Mutating a minibinder against a DUF305 protein

The target is a DUF305 domain-containing protein from Alphaproteobacteria.

Target sequence: MNTVKTLFATTLVATTFAFAAHAQDPVFQLPEQCNVVPAMGAMAHGAMGHGGMHGDQSGDMGSGMMGMMDMEDVDLESMPEHVQDNMRRMMISMPAMQDGMMNEDADVAFACGMIAHHQGAIDMAQVLIAHGKDPQMLALANQIIAAQVVEMEEMRNWLAENAN

Starting binder sequence: DDLEIKALRTALNNARANLARFPLKNPEIAVHSLENLIIFLQLNIPRVKDDPDPEIKKLRKQLITVLEKLQKIYEKEAAKVARQKAAAA

A model of the two together, with the target as the first chain:
């Protein structure tokens, strides 16, 4: 009997957290108008033969993977939560930014690259709000999110109207 | 404490300004904006959950009100997107 009541209370709280999880669980994707092929998978294989002058493409890719925290040599789980959160989000937004800015049309490349860039900035601001303490930086993070949501809307609208 | 109140007022002003922009013309774009705005509020509100300061309690209640309004709009826009995707399939 008490176990059933506890499950009901947990279910109600989980409903609120489910909205939070849904809002925080977006697999960020560029708009369809960006016409990107995932470059990391295809380009990673091509890039291994691309340099020609390296000697160890596997080592270069492994040691410089994303130029950040190589998962092979870095214990991400030992780092502070805000570092972990930032790394996970950047692993999505940074490749999307590279893919978006490669569009042959400069206006489309700007919109697509900047949409991904703004999502990365919003992600960092959200991580600060979750973990930060300094009121000046928290106020700045709040302002960044508010402004860049509007800018992303403008670019998404422009793509929907002009890049089809 | 004054700095914390200032930060919450900034968050509230920004949240209200964004709420006032809805509805947007494109439901799919609205959903993207609402997802980021809802997370923004869901992160700010718990920061001050147990603060006894009357002004902080008032600001927290006002932030919750904006969150609830944004969540209602999100549900309507997400339903529109789902119908549009079903019609396109």
């Amino acid at each position: 009997m008490n176990t059933v009541k506890t499950l009901f209370a947990t279910t109600l709280v989980a409903t609120t957290f489910a909205f939070a999880a849904h809002a925080q669980d977006p697999v960020f994707q560029l708009p369809e108008q960006c016409n990107v092929v995932p470059a990391m998978g295809a380009m990673a294989h091509g890039a291994m033969g691309h340099g020609g002058m390296h000697g160890d493409q596997s080592g270069d890719m492994g040691s410089g993977m994303m130029g950040m925290m190589d998962m092979e040599d870095v214990d991400l789980e030992s780092m502070p939560e805000h570092v972990q959160d930032n790394m996970r989000r950047m692993m999505i937004s940074m490749p999307a930014m590279q893919d978006g800015m490669m569009n042959e049309d400069a206006d489309v490349a700007f919109a697509c690259g900047m949409i991904a860039h703004h999502q990365g900035a919003i992600d960092m601001a959200q991580v600060l709000i979750a973990h930060g303490k300094d009121p000046q930086m928290l106020a700045l993070a709040n302002q960044i999110i508010a402004a860049q949501v509007v800018e992303m809307e403008e670019m998404r609208n422009w793509l929907a109207e002009n890049a089809n | 404490d004054d700095l914390e109140i200032k930060a919450l007022r900034t968050a509230l002003n920004n949240a209200r300004a964004n709420l006032a922009r809805f509805p947007l013309k494109n439901p799919e774009i609205a959903v993207h904006s609402l997802e980021n705005l809802i997370i923004f509020l869901q992160l700010n509100i718990p920061r001050v959950k147990d603060d006894p300061d009357p002004e902080i309690k008032k600001l927290r209640k006002q932030l919750i009100t904006v969150l609830e309004k944004l969540q209602k709009i999100y549900e309507k826009e997400a339903a529109k997107v789902a119908r549009q995707k079903a019609a396109a399939a």

All the structures and binding effects described here are predicted by computation, and none has been measured.

The first mutant, R47M in the binder's second helix, gives a large predicted loss. Arg47 hydrogen bonds to the backbone of the target's Ile129 and Gly132, where a helix runs into a loop, and rests against target Leu138. With methionine, the binder can no longer be placed reliably. Methionine mimics the greasy stalk of arginine but cannot donate hydrogen bonds, so the polar tip is probably what matters.

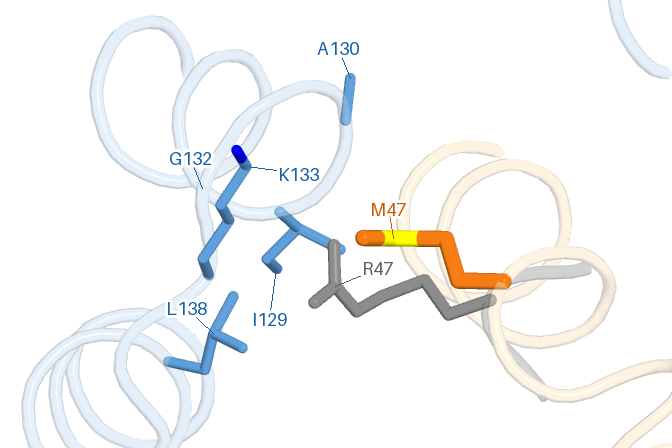
R47M laid onto the earlier pose near target Ile129, Gly132 and Leu138, with the old side chain gray, the new one orange and target residues blue. Here and below, any dashes link polar atoms that lie close in one sampled model; the text counts only contacts that most of the models share.

F40L, also in the second helix, leaves the modelled interaction about as strong as before. Phe40 lies against the target's Ile129, Asn142 and Ile145. Leucine keeps Asn142 and Ile145 but loses Ile129, and a backbone hydrogen bond between binder Asn36 and target Gln126 also goes. This largely hydrophobic patch does not seem to need an aromatic ring. The starting design remains the running best.

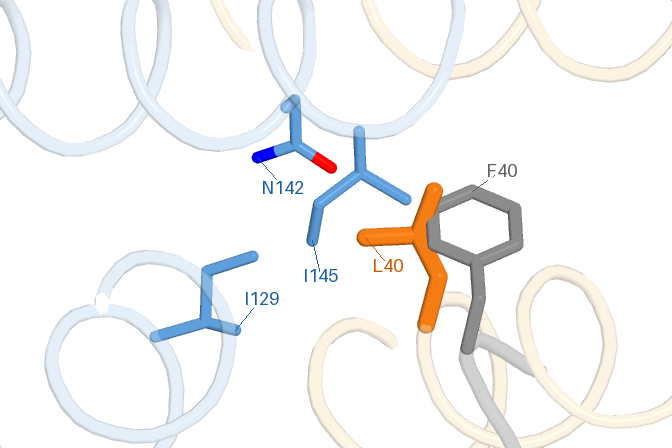
F40L beside target Ile129, Asn142 and Ile145.

Shortening an acidic side chain on the same helix, E35D, makes no real difference to predicted binding. Glu35 only grazes the target's His22, and aspartate makes no lasting contact, so there was apparently little to lose.

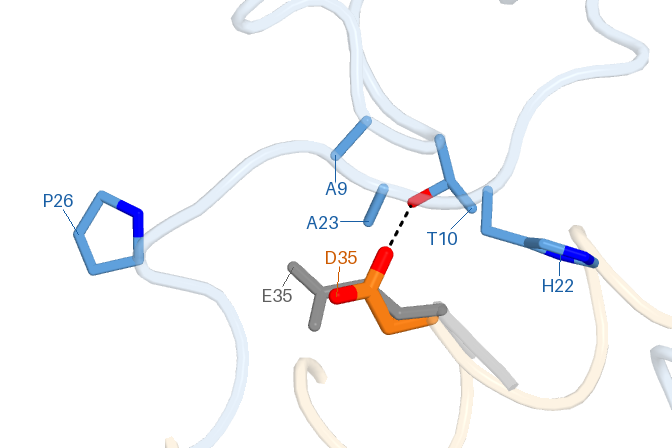
E35D with target His22, Ala23 and Pro26.

With Q71A, in the binder's third helix, the modelled interaction gets weaker. Gln71 only brushes the target's Phe19, yet the alanine mutant has no dependable bound position. So faint a contact does not explain the loss.

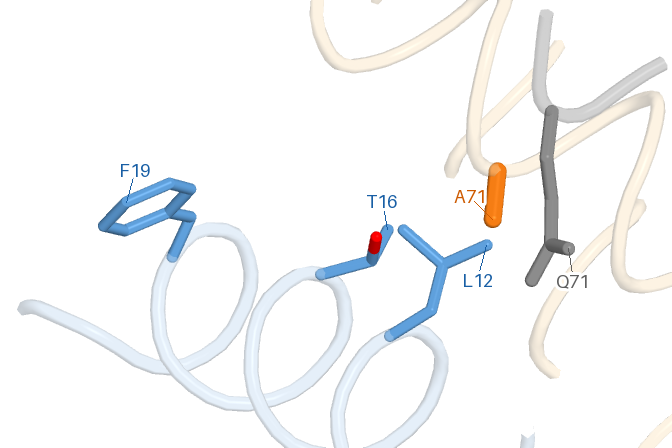
Q71A with target Leu12, Thr16 and Phe19.

One turn along that helix, Y74K brings neither a predicted gain nor a loss. Tyr74 leans on the target's His22, while lysine stays mostly clear of the target. The meeting of the two rings appears dispensable in this design.

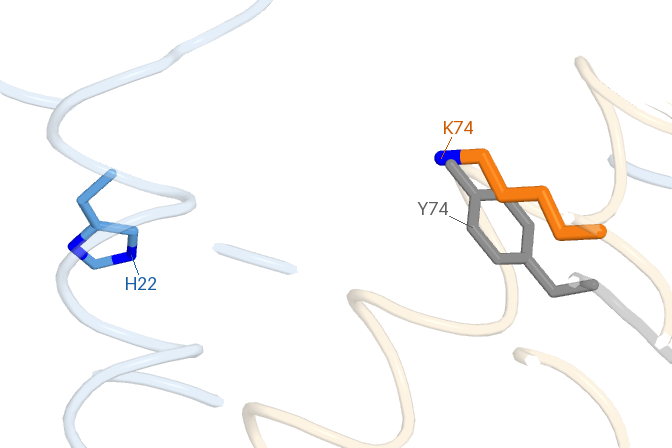
Y74K next to target His22.

A78K, another turn along, produces a predicted gain. Ala78 has no regular partner on the target, and the longer lysine just reaches target His22. Its positive charge might suit the nearby target Asp25, but no salt bridge appears, and the light touch alone hardly accounts for the result. This mutant becomes the running best.

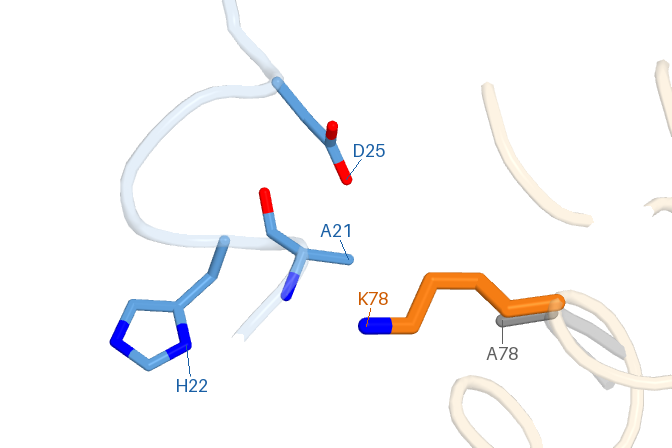
A78K near target Ala21, His22 and Asp25.

On that background, Y74H weakens the modelled interaction. Tyr74 now only skims the target's His22, and histidine has no persistent contact. Lysine also gave up this contact, with no penalty, though before Lys78 was present. The contacts leave the difference unexplained.

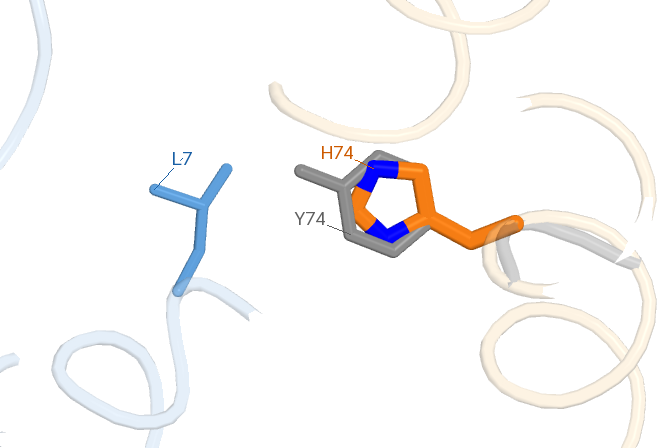
Y74H with target Leu7, the old binder laid onto the new pose.

In the binder's first helix, T10Y causes a large predicted loss. Thr10 sits against Gln143 on a target helix, and with tyrosine the model finds no convincing way to dock the binder. The likely reason is space: a small side chain fits between two closely set helices where a large ring would push them apart.

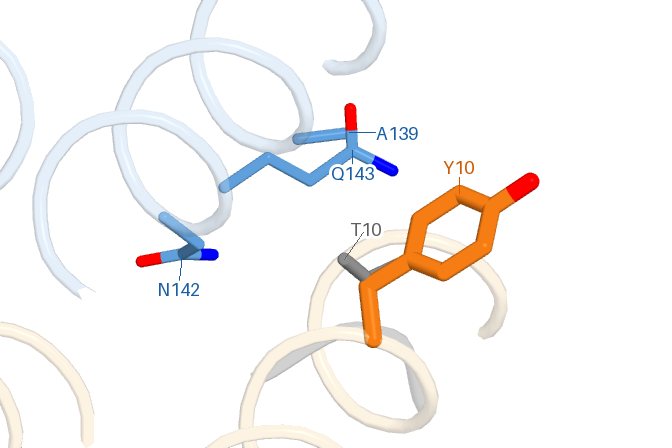
T10Y laid onto the earlier pose beside target Ala139, Asn142 and Gln143.

The next mutant combines F22K, in the loop after the first helix, with I29N in the second helix, and the modelled interaction gets much weaker. Phe22 makes only glancing contact with the target's Glu153, whereas Ile29 nestles among target Glu153, Arg156 and Asn157. The mutant's placement is uncertain. Charged and polar side chains have carbon stretches that an isoleucine can cover, and asparagine may do this poorly. Losing Phe22 could also disturb the binder's own fold, so neither mutation can be singled out.

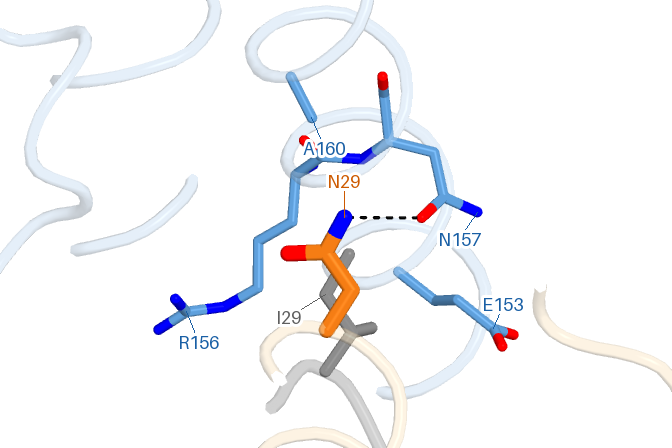
I29N among target Glu153, Arg156, Asn157 and Ala160.

Pairing L3G in the first helix with H32N in the second leaves predicted binding essentially unchanged. Leu3 rests on the target's Pro135, which glycine scarcely reaches, and Asn32 lies against target Arg156 as His32 does. The binder also shifts on the target. Both original side chains look replaceable, although opposing effects could be cancelling. Neither mutation is kept from this mutant.

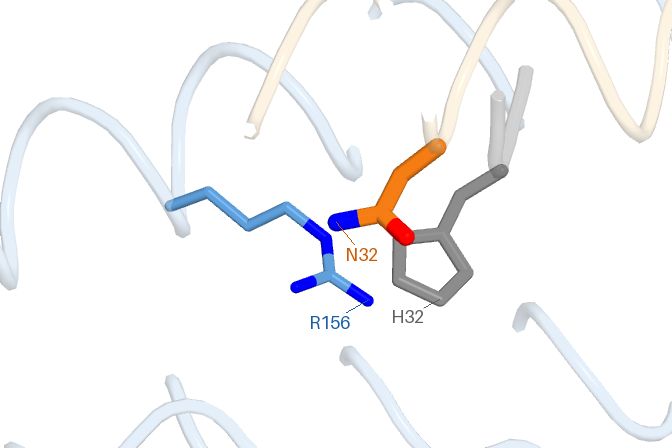
H32N beside target Arg156.

Back at binder position 40, F40M makes the modelled interaction stronger. Where phenylalanine meets the target's Ile129, Asn142 and Ile145, methionine holds only Ile145, so added contact is not the reason. Leucine made no difference in the starting design, which suggests that simply removing the ring is not enough. Methionine's flexible, unbranched chain may adapt to this hydrophobic surface better than either. F40M joins A78K in the running best.

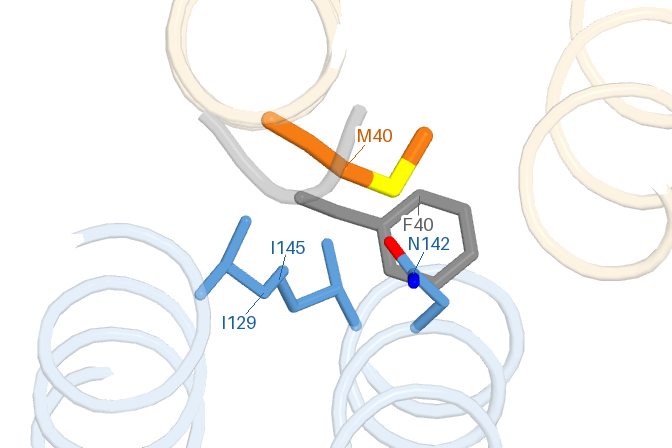
F40M beside target Ile129, Asn142 and Ile145.

T10W in the first helix together with I39H in the second leads to a large predicted loss. Thr10 contacts the target's Gln143 and Ile39 contacts target Gln126, but once both are replaced no trustworthy complex emerges. Tryptophan plausibly crowds position 10, as tyrosine seemed to. Histidine puts a polar ring in place of a branched hydrocarbon, and its own effect cannot be separated here.

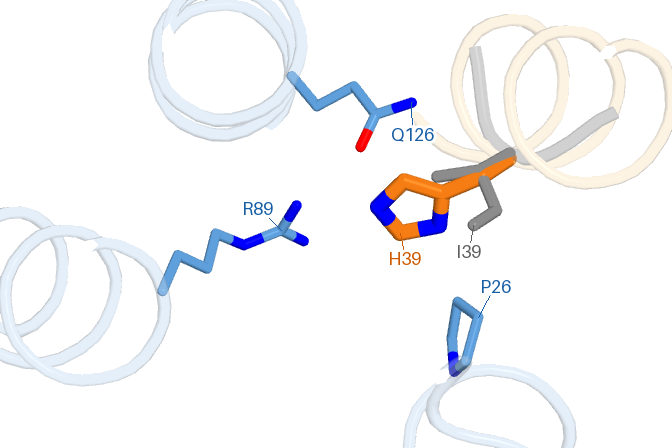
I39H laid onto the earlier pose with target Pro26, Arg89 and Gln126.

For L43Q, in the second helix, the result is a predicted loss. Leu43 fits against the target's Gln126, Ile129 and Ala130. Glutamine keeps these neighbours and adds a hydrogen bond to the backbone of Ala130, while a backbone hydrogen bond forms between binder Met40 and target Gln126. New hydrogen bonds do not guarantee a better interface. An amide must shed its water to enter a partly hydrophobic site, and that cost probably outweighs the bonds here.

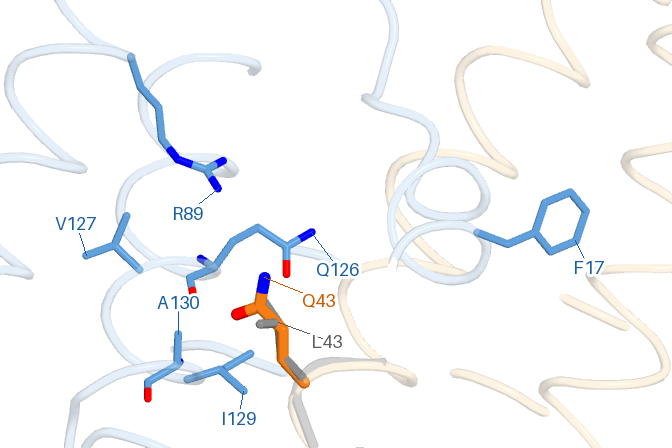
L43Q with target Gln126, Val127, Ile129 and Ala130.

The modelled interaction gets weaker with L24Q and N26V, both in the loop between the binder's first two helices. Leu24 lies along the target's Glu153, and glutamine hydrogen bonds to it instead. Asn26 lightly touches target Asn157 and Ala160, of which valine retains only Asn157. Elsewhere, binder Met40 comes up against target Asn142. An exposed hydrogen bond may be a poor trade for leucine's hydrophobic contact, or branched valine may strain a loop that suits asparagine. This mutant cannot tell the two apart.

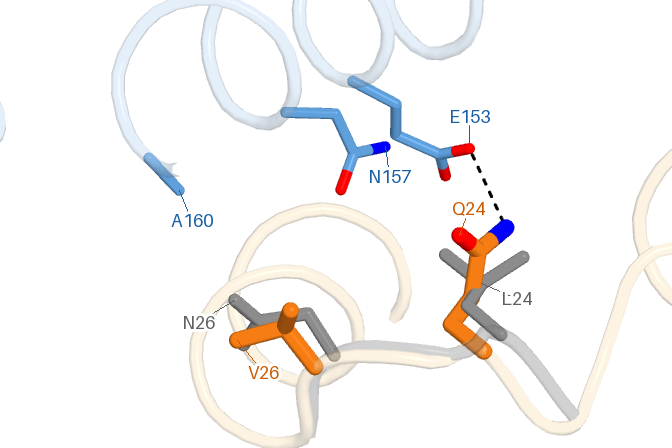
L24Q and N26V with target Glu153, Asn157 and Ala160.

Trimming the second helix's Leu37 with L37A brings a large predicted loss. Leucine presses against the target's Val149, and the alanine mutant has no well-defined binding position. A methyl group is presumably too short to reach the valine, leaving a gap in the hydrophobic middle of the interface.

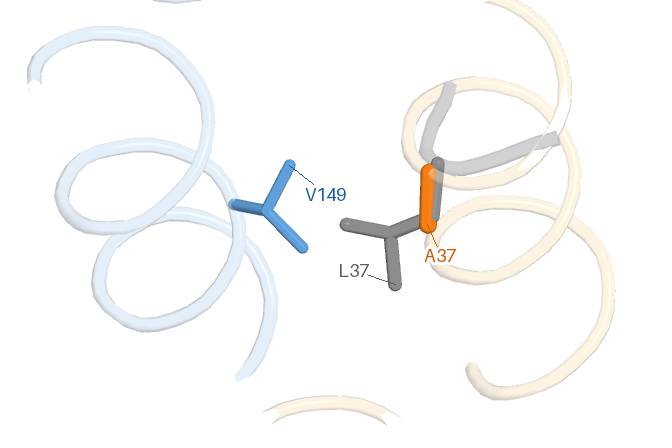
L37A opposite target Val149.

N14G in the first helix, combined with H32N in the second, yields a predicted gain. Asn14 sits against the target's Ala146, which glycine only just touches, and Asn32 preserves the contact that His32 makes with target Arg156. More changes farther back along the first helix: binder Ala7 now meets target Leu138 and forms a backbone hydrogen bond with target Asn142, and binder Thr10 also reaches Asn142. Removing the side chain at position 14 may let this helix settle closer, which would fit the apparent crowding at position 10. H32N gave no gain when paired with L3G, but neither of the present mutations is tested alone, so the credit belongs to the pair. Both enter the running best.

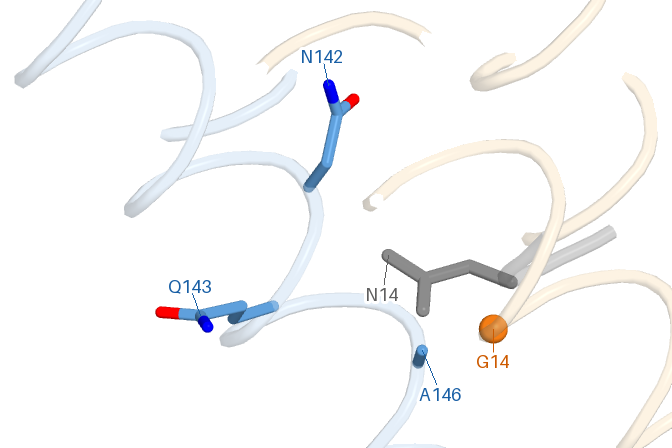
N14G near target Asn142, Gln143 and Ala146.

Removing the charge at binder position 35 with E35N leaves the modelled interaction where it was. Glu35 has no consistent target partner at this stage, and asparagine merely brushes the target's Asp25 and Pro26. As with aspartate earlier, the position seems too peripheral to matter much, and the mutation is not kept.

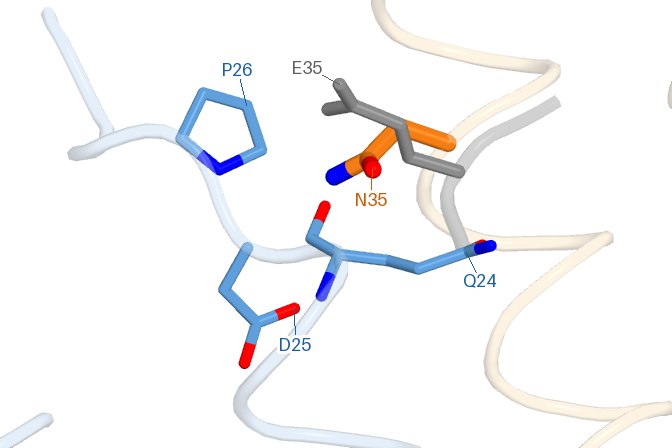
E35N near target Gln24, Asp25 and Pro26.

The best design overall carries N14G, H32N, F40M and A78K. It shows a large predicted gain over the starting design, and its interface is modelled with confidence.

Final binder sequence: DDLEIKALRTALNGARANLARFPLKNPEIAVNSLENLIIMLQLNIPRVKDDPDPEIKKLRKQLITVLEKLQKIYEKEKAKVARQKAAAA

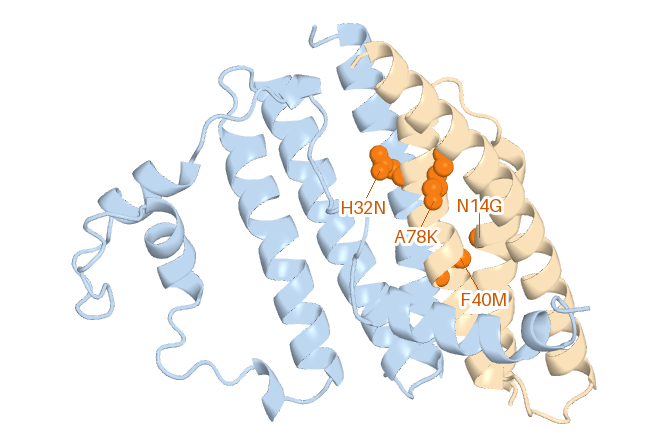
The whole final complex, with the target pale blue, the binder pale orange and the side chains that differ from the start as orange spheres.

For this target, the predictions favor a binder whose second helix lays hydrophobic side chains across the target's helices. That means leucine at binder position 37 against target Val149, leucine at 43 against target Ile129 and Ala130, and flexible methionine at 40 against target Asn142 and Ile145. At one end of this strip, binder Arg47 should keep its hydrogen bonds to the target backbone at Ile129 and Gly132. At the other, binder Leu24 and Ile29 cover the area around target Glu153 and look worth keeping, though each is changed only as part of a pair.

The final model also has polar links that no mutant tests. Binder Arg21 forms a salt bridge with target Glu153, binder Ser33 hydrogen bonds to the same glutamate, and binder Asn36 and Asn44 hydrogen bond to target Gln119 and Asn142, respectively.

Along the binder's first helix, the predictions favor small residues facing the target from Leu138 to Ala146: Ala7, Thr10, Ala11 and, in combination with Asn32, Gly14. On the third helix they favor Lys78 and keeping Gln71, for reasons the contacts leave unclear, while position 35 on the second helix tolerates each polar residue tried. The changes to avoid are a large ring at position 10, alanine at 37, a polar amide at 43, histidine at 74 and a side chain at 47 that cannot donate hydrogen bonds.